# Designing a minibinder for a methyltransferase domain-containing protein

Target sequence: MSAMPAPFSRALVPLLDLLRCPTCRTSRLSPAPGALRCPAGHTFDIARPGYAALLTGARATSGDDAPMVRARERFLATGGYAPLRRAVARLAAGTGTHPATVVDAGCGTGYYLAGVLDRLPGARGLGLDSSARALRSAARAHDRAAAASWDLFRPLPLADGTADVVLVVFAPRNPAEFHRVLRPHGRLVVVRPTPRHLAELRVRLPGMVAVDPDKERRLHRALDPYFEHGGTERVEYGLDLGAAQALDLVAMTPSARHLEPTGAAGRVTVSALATVYRRRPLSPAAPRTGSTRTPPPAHGPTPPPGR

Starting binder: SIVEILLRLAKIVAKSKSPEDVSDLLKKQGDSDAYNFFSYLMSDYGFEDLIDELRKILRRHGIDDEDILRLRRR

Folding the sequences together gives this model.
Amino acid sequence: MSAMPAPFSRALVPLLDLLRCPTCRTSRLSPAPGALRCPAGHTFDIARPGYAALLTGARATSGDDAPMVRARERFLATGGYAPLRRAVARLAAGTGTHPATVVDAGCGTGYYLAGVLDRLPGARGLGLDSSARALRSAARAHDRAAAASWDLFRPLPLADGTADVVLVVFAPRNPAEFHRVLRPHGRLVVVRPTPRHLAELRVRLPGMVAVDPDKERRLHRALDPYFEHGGTERVEYGLDLGAAQALDLVAMTPSARHLEPTGAAGRVTVSALATVYRRRPLSPAAPRTGSTRTPPPAHGPTPPPGR
Amino acid sequence: SIVEILLRLAKIVAKSKSPEDVSDLLKKQGDSDAYNFFSYLMSDYGFEDLIDELRKILRRHGIDDEDILRLRRR
């Protein structure tokens, strides 16, 4: 297919009822040639790879650059995180009614979203990320996946009560927004590292930032006003890193990519917790009076060293 | 260096009222490394706690306590 203004991905049009105009905040978006348009005349381009460019302005792109995204794609293609991808898909699917609509907050290249959609025939998914480079891959990650650029530290450009599942895989949290966009019985899947994650690599690369052991308590405190804990799976396994695989893992890891990677090869432990949370029916804005502070939205495709 | 990235981030966090403000400033400056690190830390910490956690991380990297104590919490 020619590279002239790309047609919308087949997955994006069915997901338009999920989206809301980033400027108006409440208006639906309609397809137009090479763009999405709101009734007030705001327009948002479809990028050539097929994602909706909902971040506007000269500084719309941020996060992972091209070398980082390429390193992540190479590492993930080796299967280094395949057991983790399978766990995310299992938890997103659950044991009851199959989800129909999945949002991946900080989707990166769409790796985990695609795995979820493989397990859920008929489901559709939207990936949000701030990295234009990662979204090139996310827009093509699966026939039923669409992608849009977004700064997850802002309120999400999504309607209330439209998602069955929200994924947050090694990404910043925004519990109030995740609660708002989920349907009443919707689920949140959160993946984060344990202190054991890549611990052998920290020995070999001493400047690498450790995972804080108090992370679990902080996570549960942040989510408890909005979500009930629904179960946690520990995903832990050994991985023998060859030289090329080790270089890619270091390059995709924010706390490690600026270190000399000499000696990175060898055995590491992949160790993460994956938790399902169920949406509470209570008011999501159990509030801090007078404060404008909102829990921050997730950043994009390169998770912390915990990925 | 990671220390330089963390110091730039800490300075911006100390001046900022919200994670959105930090994101906007880092994007305006084109500081992708600090932005990526900010996102990494915000996967773990609430914004109110972030400056104190940055101080702890900097201390583990050998930054003098006197230098750390000059950082303001927001």

All structures and outcomes here are computed predictions of how each sequence change affects the interface, not measurements.

## Trial 1

Q: The binder's Lys27, in helix 2, rests against target Ser62 and forms a salt bridge with target Asp151. Judging by predicted binding, is lysine 27 to histidine one to keep, cut or shrug at?

A: Keep; predicted binding improves, and this becomes the current lead. His27 lies against target Ala58, Arg59 and Ser62, hydrogen-bonding to the serine. The binder shifts, so that its Asp24 pairs with target Arg59 and its Tyr35 hydrogen-bonds to target Asp151. A compact ring probably suits Arg59's surroundings better than a long, positive chain.

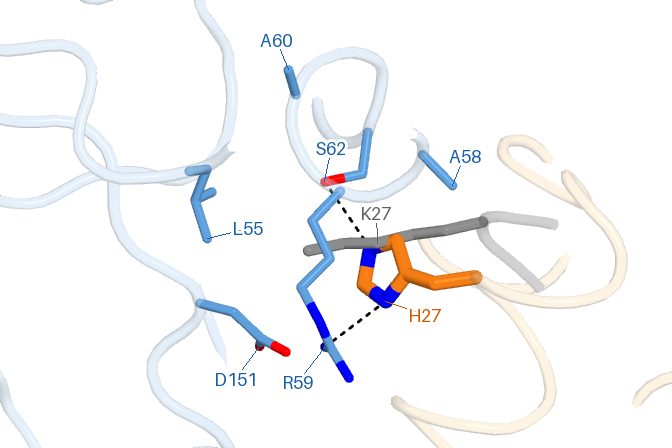
Lysine 27 to histidine near target Ala58, Arg59, Ser62 and Asp151, with the old side chain gray, the new one orange and target residues blue. Only one of the repeated predictions is pictured each time, with dashes for its possible hydrogen bonds; the text goes by what most predictions agree on, which may be fewer bonds.

## Trial 2

Q: This trial combines aspartate 33 to glycine, tyrosine 35 to glycine, methionine 42 to glutamine and phenylalanine 47 to histidine. The first three, in helix 3, touch target Arg257, Ser62/Asp151/Phe153 and Phe153/Pro172 respectively; the fourth has no lasting target contact. Does predicted binding go down?

A: Yes, steeply, and no reliable pose emerges. Glycines remove side-chain contacts and can loosen a helix, but no single replacement can be blamed.

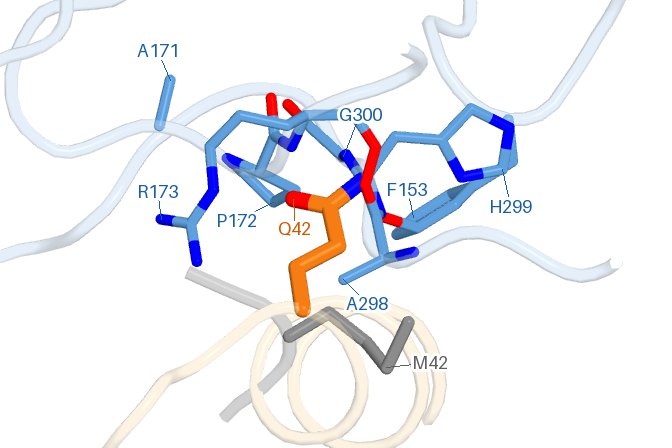
Methionine 42 to glutamine, laid onto the earlier pose, near target Phe153 and Pro172.

## Trial 3

Q: The binder's Pro19, in helix 2, sits against target Phe153. What happens with proline 19 to tyrosine?

A: Predicted binding gets much weaker. Tyr19 still meets target Phe153 and adds Thr294, but the pose moves. The site may have little room for a large side chain, or proline's rigidity may help shape the helix.

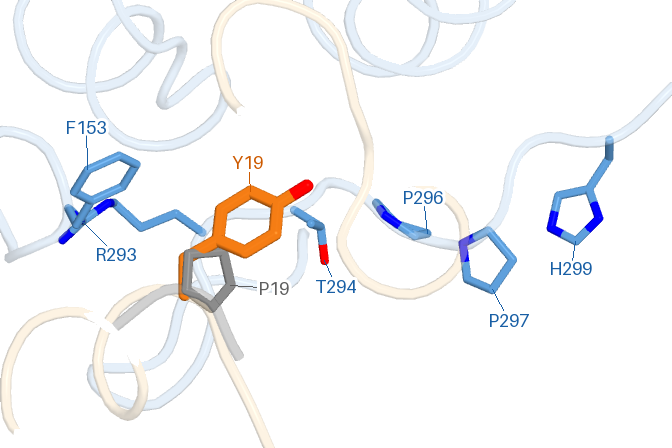
Proline 19 to tyrosine near target Phe153 and Thr294.

## Trial 4

Q: The binder's Met42 packs against target Phe153 and Pro172. Does methionine 42 to proline leave predicted binding better or worse than the current lead's?

A: Worse. Pro42 only grazes target Arg173, and as the binder shifts, its Ser43 loses target Ala171 and Arg173. Proline probably distorts helix 3 while giving up methionine's hydrophobic reach.

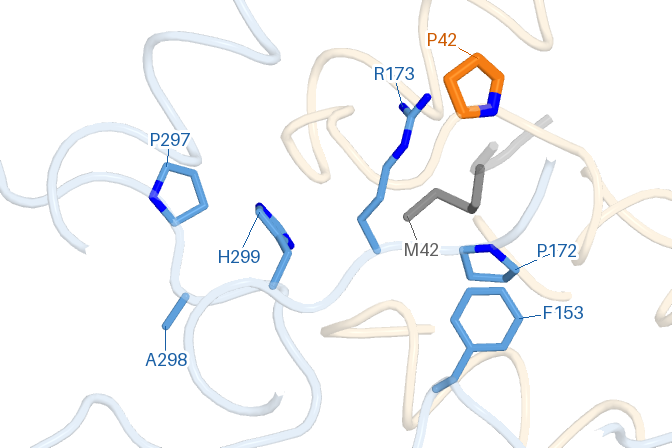
Methionine 42 to proline near target Phe153, Pro172 and Arg173.

## Trial 5

Q: Consider glutamate 20 to aspartate, asparagine 36 to histidine, glutamate 48 to lysine and glutamate 53 to tyrosine. Binder Glu20 touches target Arg154, Asn36 touches target Gly63, Glu48 has no steady partner, and Glu53 lies near the similarly charged target Asp212. Keep, cut or indifferent?

A: Cut; predicted binding worsens greatly. Asp20 gains salt bridges to target Arg59 and Arg154, and His36 hydrogen-bonds to target Gly63, Asp64 and Arg257. However, the pose shifts and binder Tyr35 loses target Ser62 and Asp151, which may outweigh those gains. The individual effects cannot be separated.

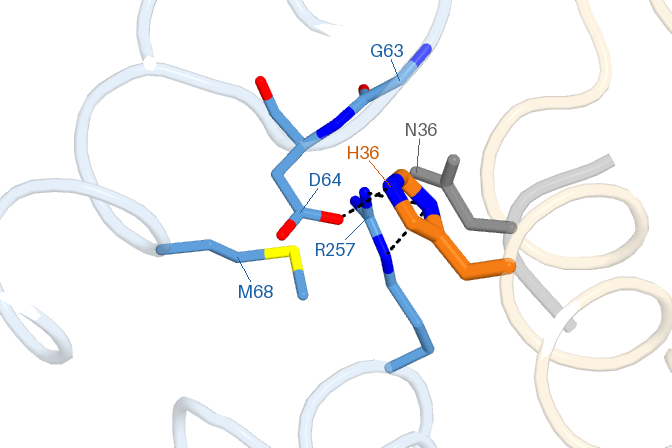
Asparagine 36 to histidine near target Gly63, Asp64, Met68 and Arg257.

## Trial 6

Q: The binder's Tyr35 packs against target Ser62 and Phe153 and hydrogen-bonds to Asp151. After tyrosine 35 to glutamate, does predicted binding drop?

A: Yes, sharply. Glu35 finds no stable partner, and the binder moves. The likely cause is the loss of aromatic packing, combined with a negative charge that target Asp151 would repel.

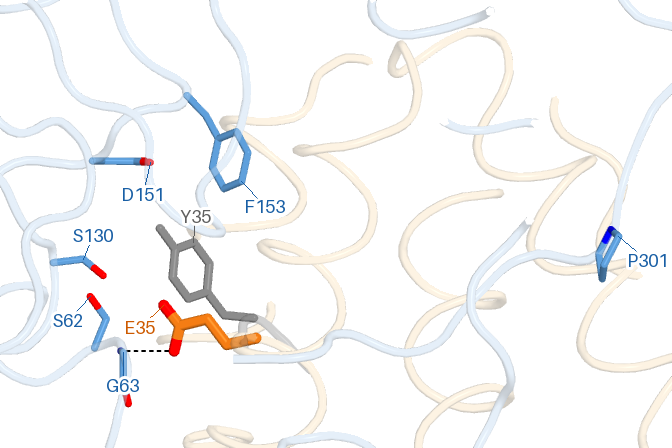
Tyrosine 35 to glutamate near target Ser62, Asp151 and Phe153.

## Trial 7

Q: The binder's Ile57, in helix 4, just brushes target Val209. What comes of isoleucine 57 to leucine?

A: Very little; predicted binding is roughly unchanged, so Ile57 stays. Leucine sits more fully against target Val209, but the two similar hydrophobic side chains seem interchangeable here.

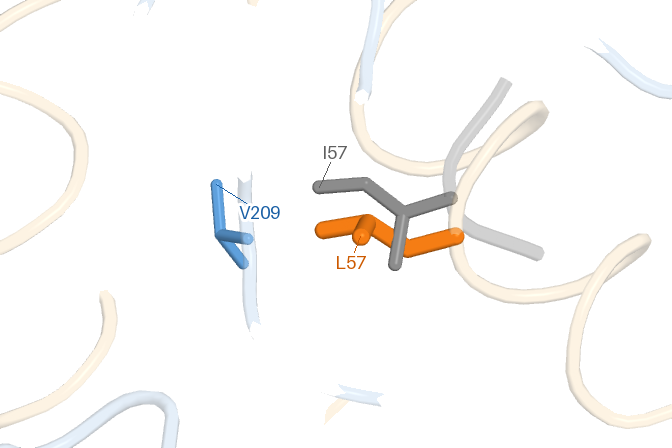
Isoleucine 57 to leucine near target Val209.

## Trial 8

Q: The binder's Asp24, in helix 2, forms a salt bridge with target Arg59. Is predicted binding better or worse with aspartate 24 to serine?

A: Neither; it looks about equal, and Asp24 stays. Ser24 hydrogen-bonds to the same arginine, suggesting that a neutral polar partner is enough.

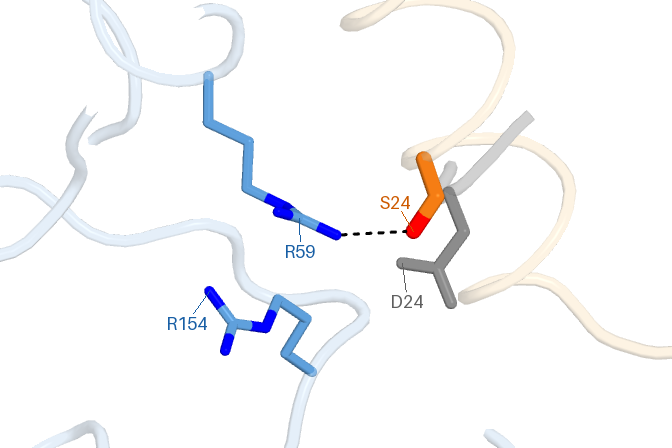
Aspartate 24 to serine near target Arg59 and Arg154.

## Trial 9

Q: The binder's Ser23, in helix 2, hydrogen-bonds to target Asp151 and touches Phe153. What is the call on serine 23 to threonine?

A: Cut; predicted binding worsens. Thr23 keeps both contacts, but binder Tyr35 comes away from target Phe153. The extra methyl group may crowd a closely fitted spot.

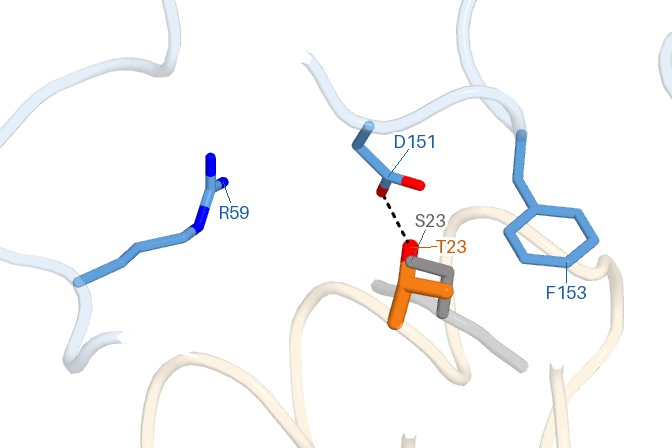
Serine 23 to threonine near target Arg59, Asp151 and Phe153.

## Trial 10

Q: This trial joins serine 1 to leucine, isoleucine 2 to leucine, proline 19 to arginine and phenylalanine 37 to tryptophan. Binder Ser1 skims target His258, Ile2 skims target Ser255 and His258, Pro19 meets target Phe153, and Phe37 rests on target Pro254 and Ser255. Does predicted binding fall?

A: Yes, it falls. Arg19 adds hydrogen bonds to target Arg173 and Asn174, and Trp37 reaches target Val209, so the new contacts do not explain the decline. Losing Pro19 is one suspect, given trial 3, but it is not isolated here.

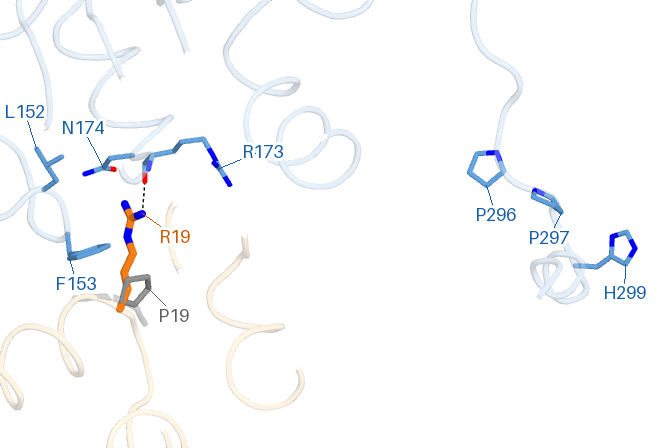
Proline 19 to arginine near target Phe153, Arg173 and Asn174.

## Trial 11

Q: Binder Ile5 touches target His258, Glu20 touches target Arg154, and Phe38 touches target Phe153. Binder Ser43 packs against target Ala171 and Pro172, with a backbone hydrogen bond to Arg173. What follows from isoleucine 5 to histidine, glutamate 20 to tryptophan, phenylalanine 38 to isoleucine and serine 43 to methionine?

A: Predicted binding gets far weaker, with no trustworthy pose. Crowding at position 43 or losing the ring at 38 could contribute, though neither is tested alone.

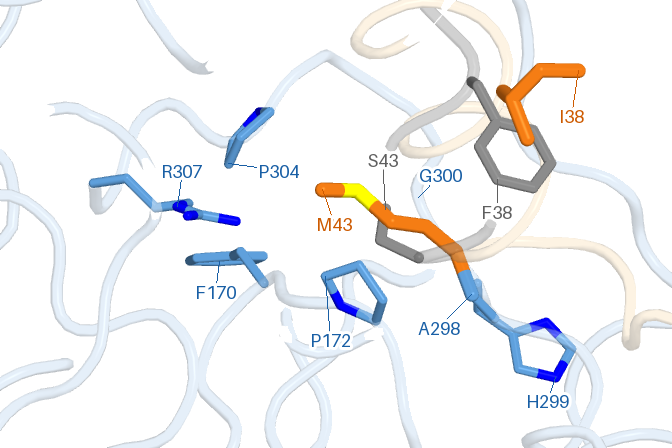
Serine 43 to methionine and phenylalanine 38 to isoleucine, with target Phe170 and Pro172.

## Trial 12

Q: The binder's Phe47, in helix 4, makes no consistent contact with the target. Does phenylalanine 47 to serine make predicted binding better or worse?

A: Worse. Ser47 has no steady target partner either, so direct contacts offer no explanation. The large ring may support the binder's own fold.

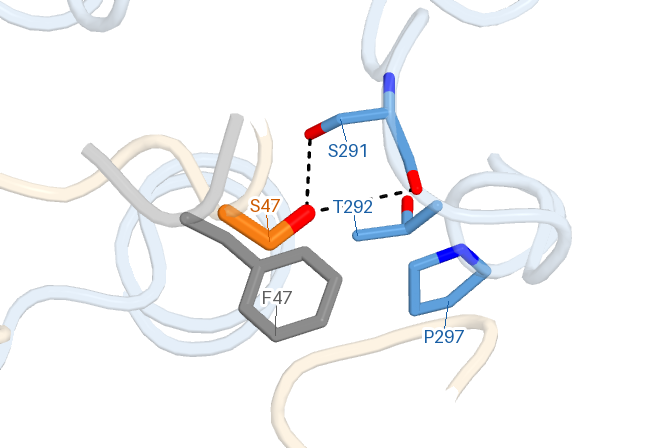
Phenylalanine 47 to serine, with target Ser291, Thr292 and Pro297.

## Trial 13

Q: The binder's His27 lies against target Ala58, Arg59 and Ser62, hydrogen-bonding to the last. Is histidine 27 to phenylalanine one to keep, cut or shrug at?

A: Shrug; predicted binding is flat, and His27 stays. In a shifted pose, Phe27 packs against target Arg59, Ser62 and Asp151. Having a ring here seems to matter more than the hydrogen bond.

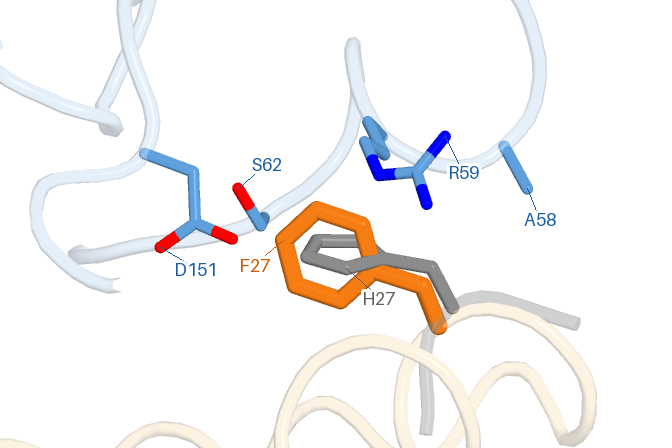
Histidine 27 to phenylalanine near target Ala58, Arg59, Ser62 and Asp151.

## Trial 14

Q: The binder's Gly46, in the loop after helix 3, lightly touches target Arg218. Does glycine 46 to asparagine lower predicted binding?

A: No, it rises instead, making this the current lead. Asn46 only brushes target Arg173, Arg218 and Ala222. Binder Arg60 gains a hydrogen bond to the backbone of target Ala210, while binder Asp44 loses its salt bridge to target Lys215. These contacts give no clear reason; asparagine may steady the turn.

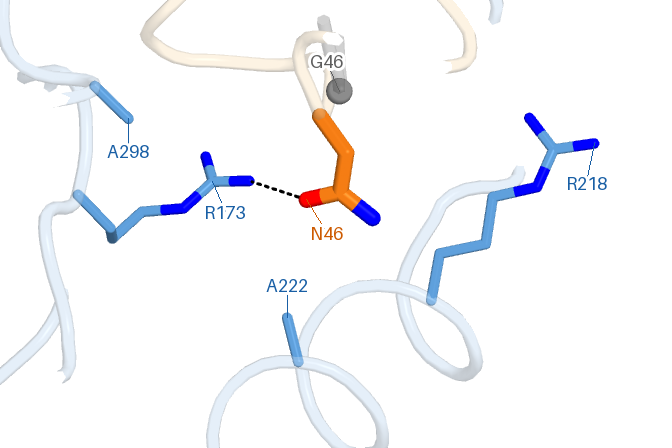
Glycine 46 to asparagine near target Arg173, Arg218 and Ala222.

## Trial 15

Q: Binder Ile2 touches target Ser255 and His258, Asn36 grazes target Gly63, Asp64, Met68 and Pro254, Asp44 lies against target Pro193 and Val211, and Phe47 has no steady partner. What happens with isoleucine 2 to leucine, asparagine 36 to leucine, aspartate 44 to leucine and phenylalanine 47 to tryptophan?

A: Predicted binding improves, and all four enter the current lead. Leu2 adds target Val209, Leu36 rests on target Asp65, and Trp47 still has no regular contact. Leu44 keeps target Pro193 and Val211, nonpolar partners that plausibly prefer it to a charged group, although the credit belongs to the set.

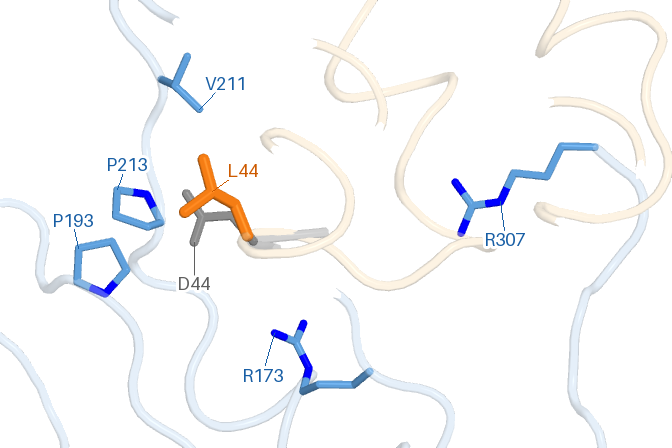
Aspartate 44 to leucine near target Pro193 and Val211.

## Trial 16

Q: The binder's Leu2, in helix 1, packs against target Val209, Ser255 and His258. Is predicted binding better or worse after leucine 2 to isoleucine?

A: Neither; it is about equal, so Leu2 stays. Ile2 gives up target Val209, which binder Phe37 picks up. The previous gain therefore probably comes from the other three replacements.

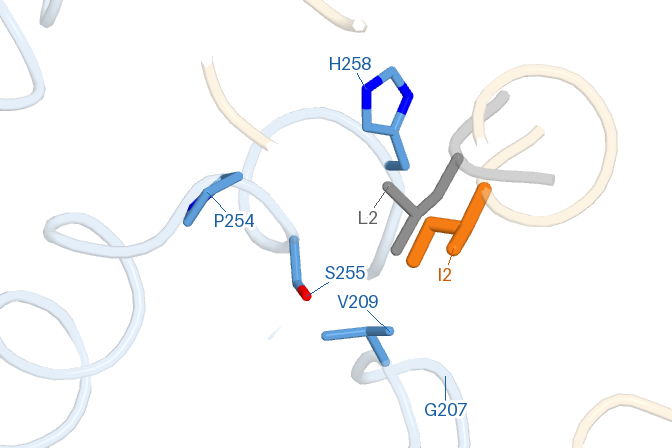
Leucine 2 to isoleucine near target Val209, Ser255 and His258.

## Trial 17

Q: The binder's Glu20, in helix 2, touches target Phe153 and forms a salt bridge with Arg154. Keep, cut or indifferent on glutamate 20 to glutamine?

A: Indifferent; predicted binding stays level, and Glu20 remains. Gln20 still lies against target Arg154, suggesting that the charge pairing adds little.

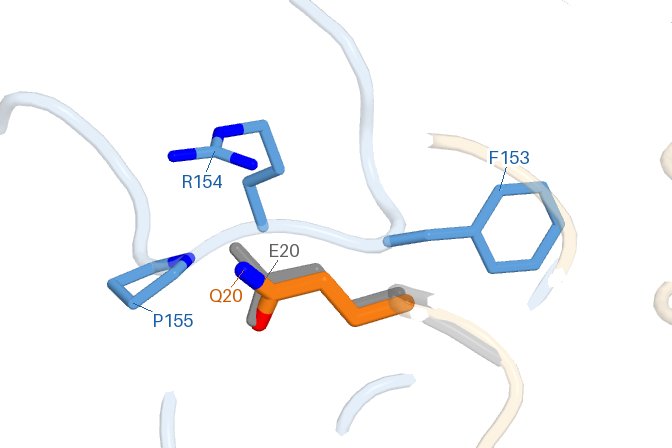
Glutamate 20 to glutamine near target Phe153 and Arg154.

## What the target wants

The best design comes from trial 15 and carries Leu2, His27, Leu36, Leu44, Asn46 and Trp47. It is predicted to bind far better than the start, with a confidently modelled interface.

Final binder: SLVEILLRLAKIVAKSKSPEDVSDLLHKQGDSDAYLFFSYLMSLYNWEDLIDELRKILRRHGIDDEDILRLRRR

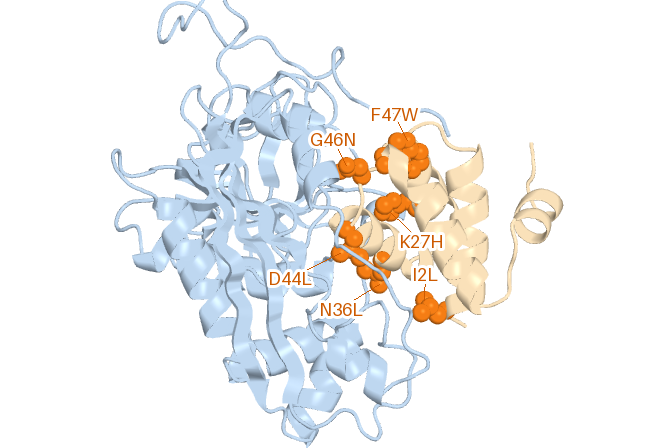
The final complex, with the target pale blue, the binder pale orange and side chains that differ from the start as orange spheres.

The predictions favor a close fit around target Phe153 and Asp151. On the binder, that means rigid Pro19, small Ser23, aromatic Tyr35 with its hydrogen bond, and hydrophobic Met42. Binder Phe38 and Ser43 also line this region, though neither is varied alone. Beside target Arg59 and Ser62, a ring at binder position 27 fares better than lysine.

Further along the binder, the predictions favor asparagine at 46 and a large aromatic at 47. Leu36 and Leu44, the latter facing target Pro193 and Val211, are supported only as part of a group. Leucine and isoleucine serve equally at binder positions 2 and 57, and the salt bridges from 20 and 24 can each give way to a neutral polar residue.

The predictions argue against extra bulk at binder positions 19 and 23, a negative charge at 35, proline at 42 and a small polar residue at 47. Added contacts appear to be worth little if they disturb the fit around target Phe153 and Asp151.